User: The target is a flavin reductase-like domain-containing protein from Hyphomicrobiales.

Target sequence: MRSRMNQQASPVAGRDIHVDAFKAVMRNVAGAVSVVTAAHDRRRAGLTATSLTALSADPPTVIVCVNRNASAWPTIEAAGHFAINVLAARHQSIADRFAGRGDFKGEARFDEGDWARLTTGAPTLDGALAVLDCQTEEAIERYSHTILIGRIKAIRHAQDEGALLYWRGLYGKLDESLQHGAGI

Starting minibinder: MSVEEEAEEIIEELKREGLRFEVAYFAPDDDGNVEIDIDVYDGSSSFSDYKPRNVVKEYILRR

Co-folded model of the target and the binder:
């Protein structure tokens, strides 16, 4: 089902928190950086995202939110699959490329990195911190974004890599200085 | 020994040798067979230069 809400919902006066306050607060939520990729009709597309969330371990299922204004959205929608490529600390240039830095578009975004496939046909990044190869189980339109629910068909990961993070509009790295704590 | 246990032994040995490798886990096929693939690369265990390296050994563990 597709919602016809436009990409910028009009604010309803007196009902909601001011958007500027909300944006300021959300900058403090550190996000692991991923590239969401898909392939359709022999064309590859992808975008940088920080909204990956695990939904269930049984069955293995994840959520990611994708802005429908992204140039990659038509390909992701048509493909019926997607991969989430969780970036290692060394992958900032790939994150920038898939976020639109340097005006790379379409296939040119894939010129950096070694891309393969696992099960669904979605492009998967060799050397990524983690790869989640998903069949699209559901796509739920909300406001400017679509919530993708992905059923995991394959995973791949590298060992001993630091994570790439995004916080307060800046990239950061998480590596060695970690401490044990109570399991969540 | 299960495919998962065999993979764990190989992974621990690769870590002890300081080798660079990647592990892929696949959903069971229609017959319920489980597959785990391990690709080992030449060179150090680091991807610091972000250049692809040749796979020098591949384990395909299936049951």
């Amino acid at each position: 089902m597709r919602s016809r809400m436009n990409q910028q919902a009009s604010p309803v006066a007196g009902r909601d928190i001011h958007v500027d306050a909300f944006k300021a607060v959300m900058r403090n939520v550190a996000g692991a950086v991923s590239v969401v990729t898909a392939a359709h009709d022999r064309r590859r597309a992808g975008l940088t995202a920080t909204s990956l969330t695990a939904l269930s371990a049984d069955p293995p299922t994840v959520i990611v939110c994708v802005n429908r204004n992204a140039s990659a959205w038509p390909t992701i929608e048509a493909a019926g699959h997607f991969a989430i490529n969780v970036l290692a600390a060394r992958h900032q240039s790939i994150a920038d490329r898939f976020a639109g830095r340097g005006d790379f578009k379409g296939e040119a975004r894939f010129d950096e990195g070694d891309w393969a496939r696992l099960t669904t046909g979605a492009p998967t990044l060799d050397g990524a911190l983690a790869v989640l190869d998903c069949q699209t189980e559901e796509a739920i339109e909300r406001y400017s974004h679509t919530i993708l629910i992905g059923r995991i068909k394959a995973i791949r990961h590298a060992q001993d890599e630091g994570a790439l993070l995004y916080w307060r509009g800046l990239y950061g790295k998480l590596d060695e200085s970690l401490q044990h704590g109570a399991g969540i | 020994m299960s495919v998962e246990e065999e993979a764990e032994e190989i992974i621990e040995e690769l870590k002890r040798e300081g080798l660079r490798f990647e592990v892929a886990y696949f959903a069971p096929d229609d017959d319920g067979n489980v597959e785990i693939d391990i690709d080992v690369y030449d060179g150090s265990s680091s991807f610091s230069d972000y250049k692809p390296r040749n796979v020098v050994k591949e384990y395909i563990l299936r049951r």

Expert: All structures and outcomes here are computational predictions, untested by experiment.

User: What happens if the binder's phenylalanine 26 goes to valine and tyrosine 50 to phenylalanine?

Expert: Phe26, on the first strand, packs against the target's Leu118 and Ala154, while the loop residue Tyr50 touches its Arg90, His91 and Gly113. This variant is expected to be a much weaker binder than the start, which remains the running best. No reliable pose emerges, so the smaller side chain at 26, the missing hydroxyl at 50, or both could be responsible.

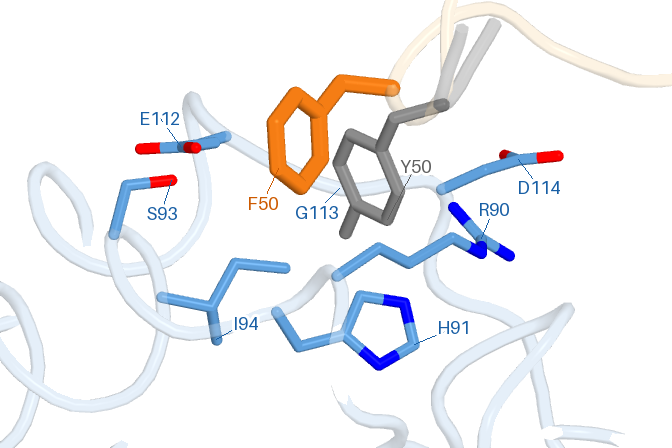
Tyrosine 50 to phenylalanine near the target's Arg90, His91 and Gly113, with the old side chain gray, the new one orange and target residues blue. The close-ups each come from a single predicted structure, whose polar contacts are dashed; the text goes by what most predictions agree on, which may be fewer bonds.

User: And phenylalanine 26 to glutamine with tyrosine 50 to asparagine?

Expert: These replace the same two rings, and are predicted to impair binding severely. The binder has no dependable placement. Polar amides may be poor substitutes for broad aromatic packing surfaces.

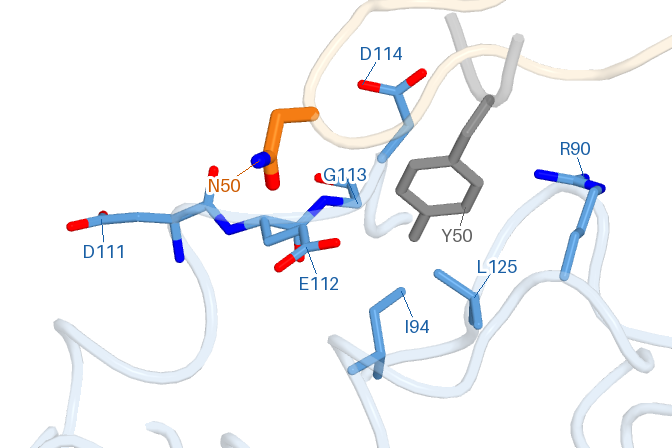
Tyrosine 50 to asparagine, with the target's Arg90, Gly113 and Asp114.

User: What about glutamate 22 to histidine with tyrosine 50 to isoleucine?

Expert: Glu22, on the first strand, forms a salt bridge with the target's Arg156, hydrogen-bonds to its Gly127 backbone and touches His157 and Ala158, but lies near the like-charged Asp126. Tyr50 lies against the target's Arg90. A weaker binder is expected. His22 touches and hydrogen-bonds to only Arg156 on the target, and Ile50 reaches only Gly127, so both positions probably hold less of the surface.

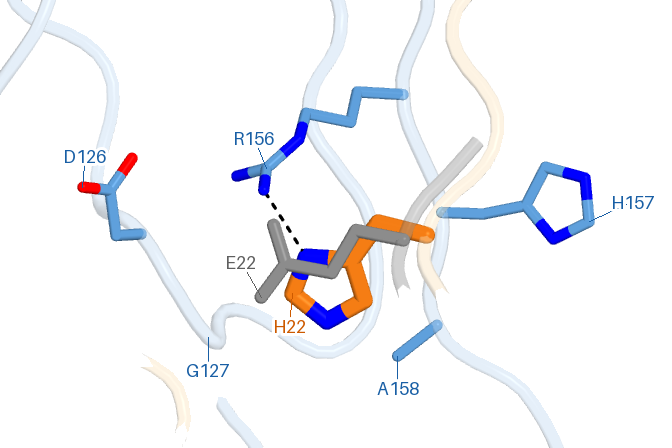
Glutamate 22 to histidine, with the target's Asp126, Gly127 and Arg156.

User: Phenylalanine 21 to lysine, together with alanine 27 to glutamine?

Expert: Phe21, on the first strand, rests on the target's Gln159. Ala27, just past that strand, touches the target's Lys153 and shares a backbone hydrogen bond with it. The pair is predicted to impair binding greatly, and no credible pose is found. Either mutation might unsettle one end of the pairing between binder and target strands.

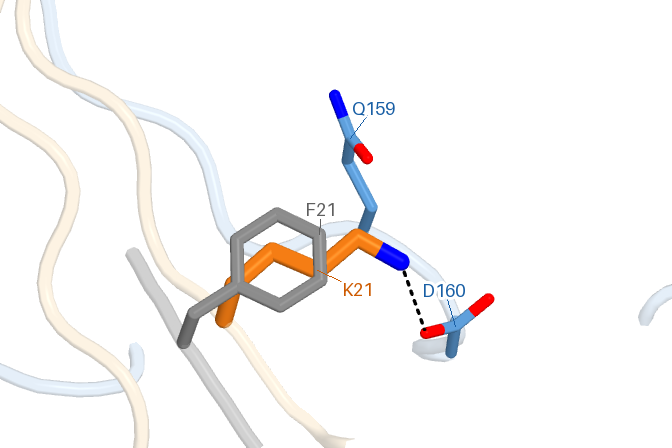
Phenylalanine 21 to lysine, beside the target's Gln159 and Asp160.

User: How do proline 52 to lysine and arginine 53 to lysine fare?

Expert: Both are loop positions: Pro52 touches the target's Asp114, and Arg53 has no lasting contact. The variant is expected to be a stronger binder and becomes the running best. Neither lysine holds onto the target, but the binder's Tyr50 gains the target's Gly127 and Ala158. Removing a rigid proline may let the loop resettle, though neither mutation is tested alone.

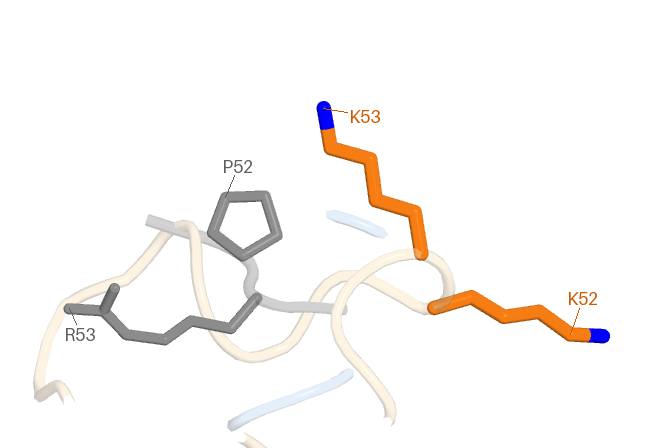
Proline 52 to lysine and arginine 53 to lysine, with no target residue close enough to draw.

User: What does aspartate 39 to glutamate do?

Expert: Asp39, on the second strand, forms a salt bridge with the target's Arg156. Lengthening it is predicted to impair binding, so it is not kept. Glu39 makes no stable target contact, and the binder's Tyr50 loses the target's Gly127 and Ala158. The charge is unchanged, which suggests the extra carbon fits poorly.

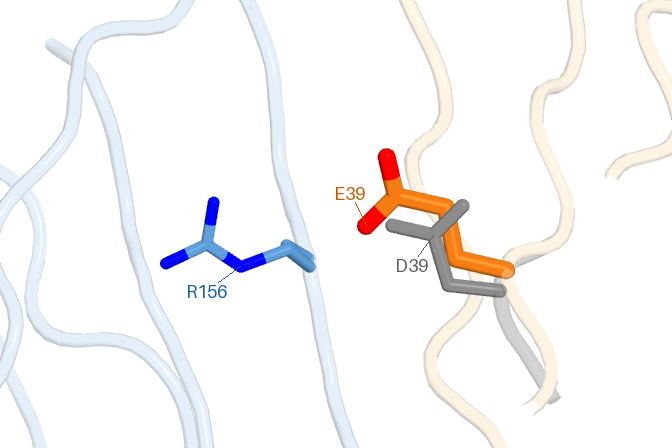
Aspartate 39 to glutamate, with the target's Arg156.

User: And glutamate 22 to glutamine?

Expert: Glu22 pairs with the target's Arg156 while sitting close to its Asp126. This mutation is predicted to improve binding, giving a new running best. Gln22 hydrogen-bonds to the target's Asp126, keeps the bond to the Gly127 backbone and packs against Asp126, Arg156 and Ala158. A neutral amide likely turns repulsion into attraction, and that seems to outweigh losing the salt bridges from both binder positions 22 and 39.

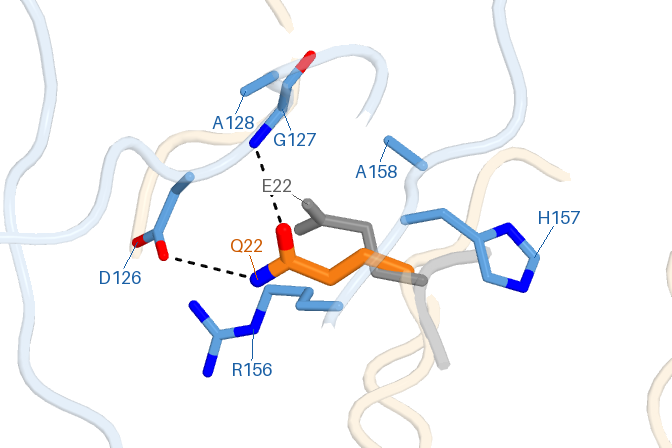
Glutamate 22 to glutamine, among the target's Asp126, Gly127, Arg156 and Ala158.

User: What of phenylalanine 21 to glutamine with tyrosine 50 to aspartate?

Expert: Phe21 packs on the target's Gln159 and bonds to it backbone to backbone. Tyr50 now spans the target's Arg90, Asp126, Gly127 and Ala158. The expected result is a far weaker binder, without a trustworthy pose. Two rings are gone, and an acid near the target's Asp126 might add repulsion.

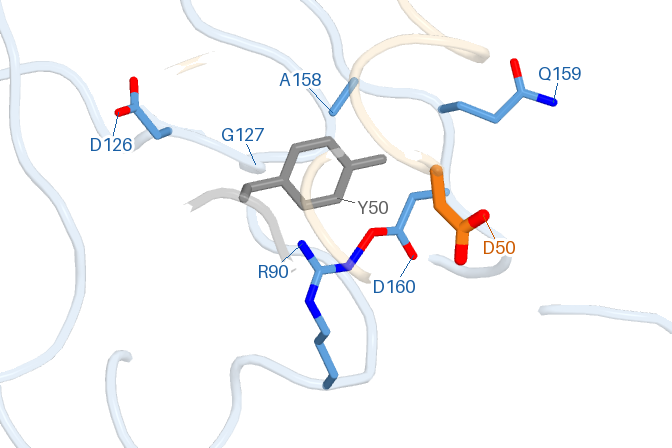
Tyrosine 50 to aspartate, with the target's Arg90, Asp126, Gly127 and Ala158.

User: Alanine 27 to valine and tyrosine 50 to proline?

Expert: Ala27 pairs with the target's Lys153, and Tyr50 covers the patch from its Arg90 to Ala158. Together these mutations are predicted to impair binding heavily. Val27 keeps the alanine's contacts, but Pro50 loses hold of the target. The binder's Lys53 gains a salt bridge to the target's Asp126, while its Gln22 loses the hydrogen bond there and its Lys51 leaves the target's Asp114. Proline reshaping the loop is a plausible cause.

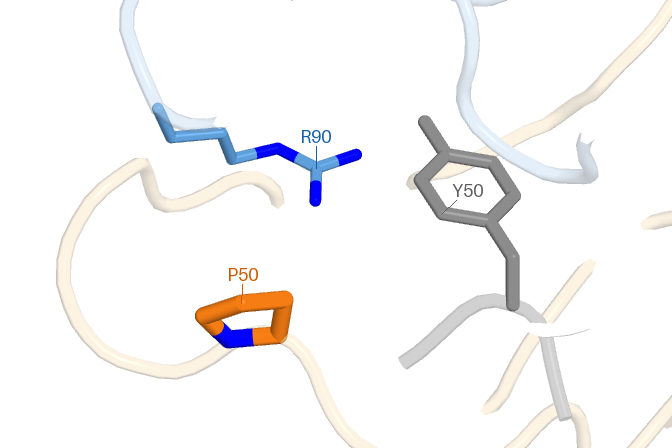
Tyrosine 50 to proline, with the target's Arg90.

User: How about glutamine 22 to lysine with tyrosine 25 to tryptophan?

Expert: Gln22 hydrogen-bonds to the target's Asp126 and Gly127. Tyr25, on the same strand, packs against the target's Ile155 and pairs with its backbone. This variant is expected to be a much weaker binder. Lys22 forms a salt bridge with the target's Asp126, but sits near the positive Arg156 and loses the Gly127 bond. Trp25 keeps the tyrosine's contacts, while the binder's Tyr50 leaves the target's Arg90. Reversing the charge may just trade one repulsion for another, though the bulkier ring could also contribute.

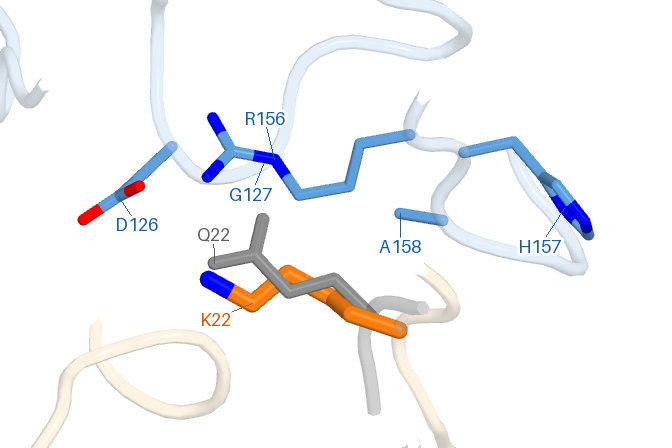
Glutamine 22 to lysine, with the target's Asp126, Gly127 and Arg156.

User: And tyrosine 25 to phenylalanine with lysine 51 to phenylalanine?

Expert: Tyr25 sits on the target's Ile155, and the loop residue Lys51 touches its Asp114. Here the mutations are predicted to impair binding sharply. Phe25 retains the tyrosine's contacts, but Phe51 moves to the target's Gly127 and Ala158. The binder's Tyr50 loses that glycine, and its Gln22 loses the target's Asp126. The new ring at 51 may be crowding both.

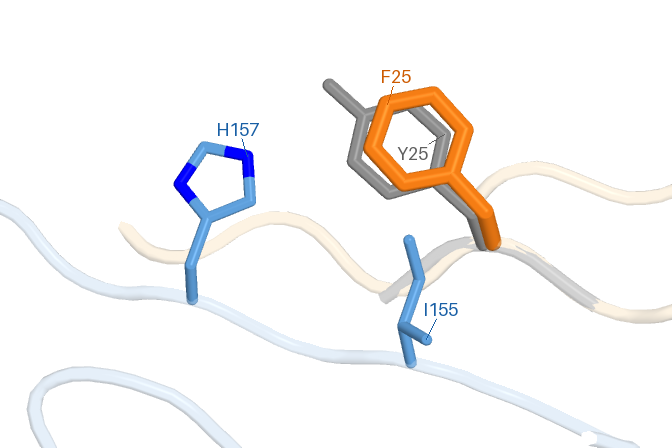
Tyrosine 25 to phenylalanine, beside the target's Ile155 and His157.

User: What happens with leucine 19 to valine and phenylalanine 21 to tryptophan?

Expert: Leu19, in a loop, has no persistent target contact, and Phe21 touches only the target's Gln159. The variant is expected to be a stronger binder and takes over as the running best. Trp21 keeps the backbone bond and spreads across the target's His157, Ala158 and Gln159, while Val19 just grazes Gln159. The binder's Arg20 gains a backbone hydrogen bond to that glutamine, and its Lys51 a salt bridge to the target's Asp114. The larger ring plausibly helps, but its effect cannot be separated from the valine's.

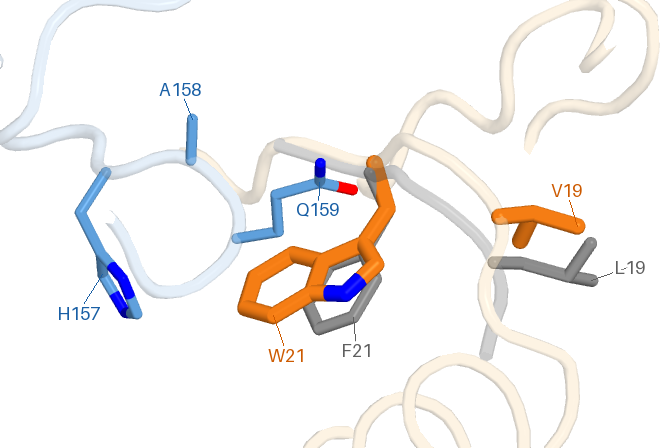
Phenylalanine 21 to tryptophan and leucine 19 to valine, with the target's His157, Ala158 and Gln159.

User: Phenylalanine 26 to tyrosine with tyrosine 50 to isoleucine?

Expert: Phe26 lies on the target's Leu118 and Ala154, and Tyr50 on its Arg90, Asp126, Gly127 and Ala158. This combination is predicted to impair binding. Tyr26 keeps both partners, whereas Ile50 retains only the glycine. The binder's Arg20 and Gln22 lose some packing, and Lys51 its salt bridge. Isoleucine's shorter reach is the likelier cause.

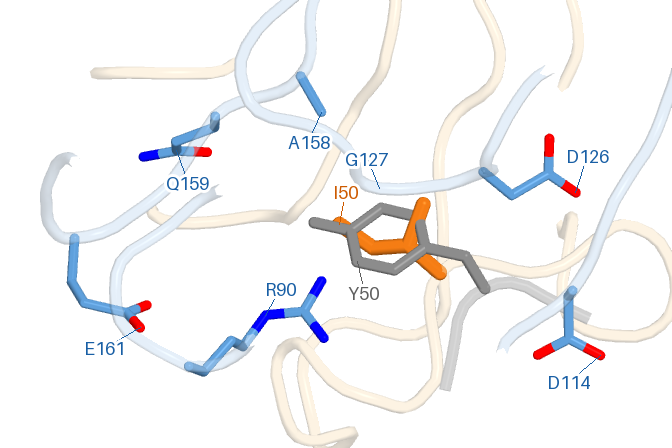
Tyrosine 50 to isoleucine, with the target's Arg90, Asp126, Gly127 and Ala158.

User: What about valine 23 to alanine with phenylalanine 26 to tyrosine?

Expert: Val23, on the first strand, packs against the target's His157 and pairs with its backbone, and Phe26 covers its Leu118 and Ala154. Predicted binding is about the same, so the running best stays. Ala23 loses the packing but keeps the hydrogen bond, and Tyr26 packs as before. The backbone seems to matter most at 23.

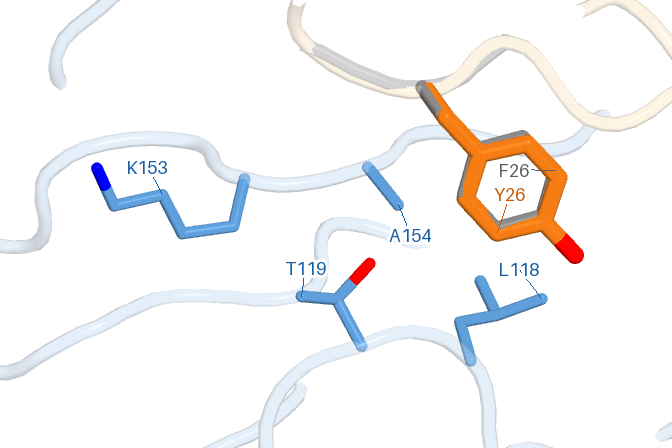
Phenylalanine 26 to tyrosine, with the target's Leu118 and Ala154.

User: And phenylalanine 26 to tyrosine with lysine 53 to arginine?

Expert: Phe26 has those same partners, and Lys53 has no regular target contact. Binding is expected to be essentially unchanged, and neither mutation is kept. Tyr26 again preserves the packing, and Arg53 stays unengaged. This points to Ile50 as the liability in the earlier variant that paired it with Tyr26.

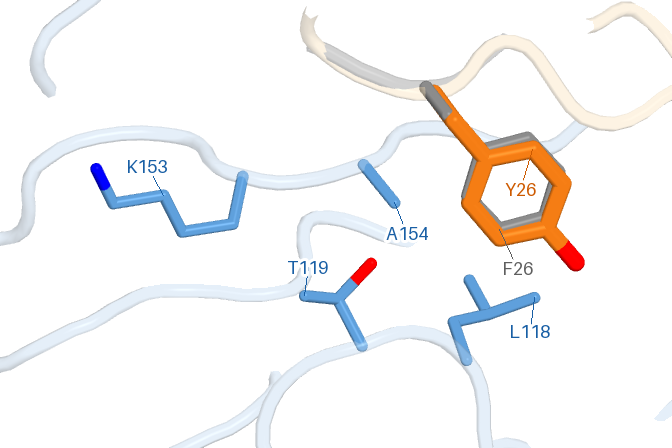
Phenylalanine 26 to tyrosine, near the target's Leu118, Thr119 and Ala154.

User: What do glutamine 22 to glutamate and tyrosine 50 to leucine do?

Expert: Gln22 now hydrogen-bonds to the target's Asp126, Arg156 and Gly127 backbone, and Tyr50 spans its Arg90, Asp126, Gly127 and Ala158. A far weaker binder is expected. Glu22 regains the salt bridge to the target's Arg156, but again faces Asp126, and Leu50 touches only Gly127. The binder's Arg20 loses its packing and Lys51 its salt bridge. Renewed repulsion and a smaller footprint probably add up.

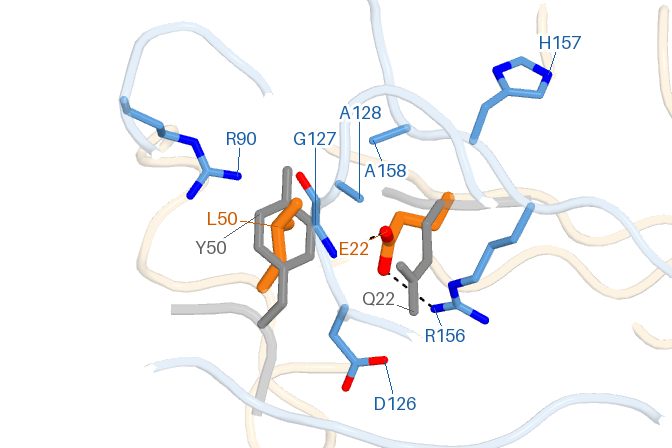
Glutamine 22 to glutamate and tyrosine 50 to leucine, with the target's Arg90, Asp126, Gly127 and Arg156.

User: Which design is best overall?

Expert: It is the one carrying leucine 19 to valine, phenylalanine 21 to tryptophan, glutamate 22 to glutamine, proline 52 to lysine and arginine 53 to lysine. It is expected to be a much stronger binder than the start, and its interface is modelled with confidence.

Final sequence: MSVEEEAEEIIEELKREGVRWQVAYFAPDDDGNVEIDIDVYDGSSSFSDYKKKNVVKEYILRR

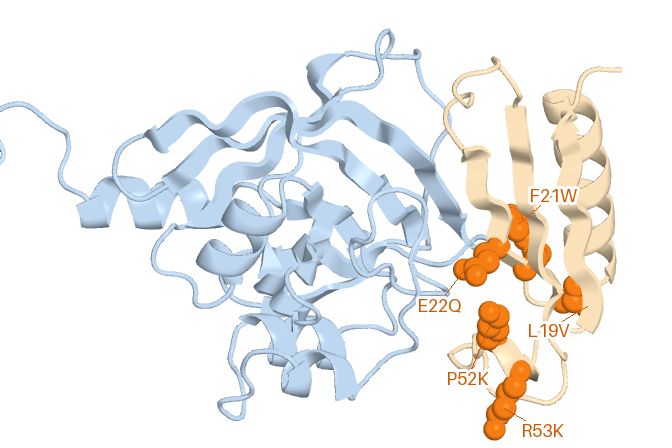
The final complex, with the target pale blue, the binder pale orange and side chains that differ from the start as orange spheres.

User: So what does this target want from a binder?

Expert: The predictions favor a strand that pairs, through the backbone of binder positions 21, 23, 25 and 27, with the target's Gln159, His157, Ile155 and Lys153. Along it, they favor a large aromatic at 21, phenylalanine or tyrosine at 26 over the target's Leu118 and Ala154, and neutral glutamine at 22 between its oppositely charged Asp126 and Arg156. Position 23 tolerates alanine.

Away from the strand, the best design has Tyr50 spread across the target's Arg90, Asp126, Gly127 and Ala158, with Lys51 and Lys15 forming salt bridges to the target's Asp114 and Asp160 respectively. Every variant replacing Tyr50 is predicted to be weaker, although each carries a second mutation.

The predictions argue against a charge at binder position 22 and glutamate at 39. Less certainly, because these come from paired mutations, they disfavor giving up the rings at 21, 26 or 50, or adding one at 51.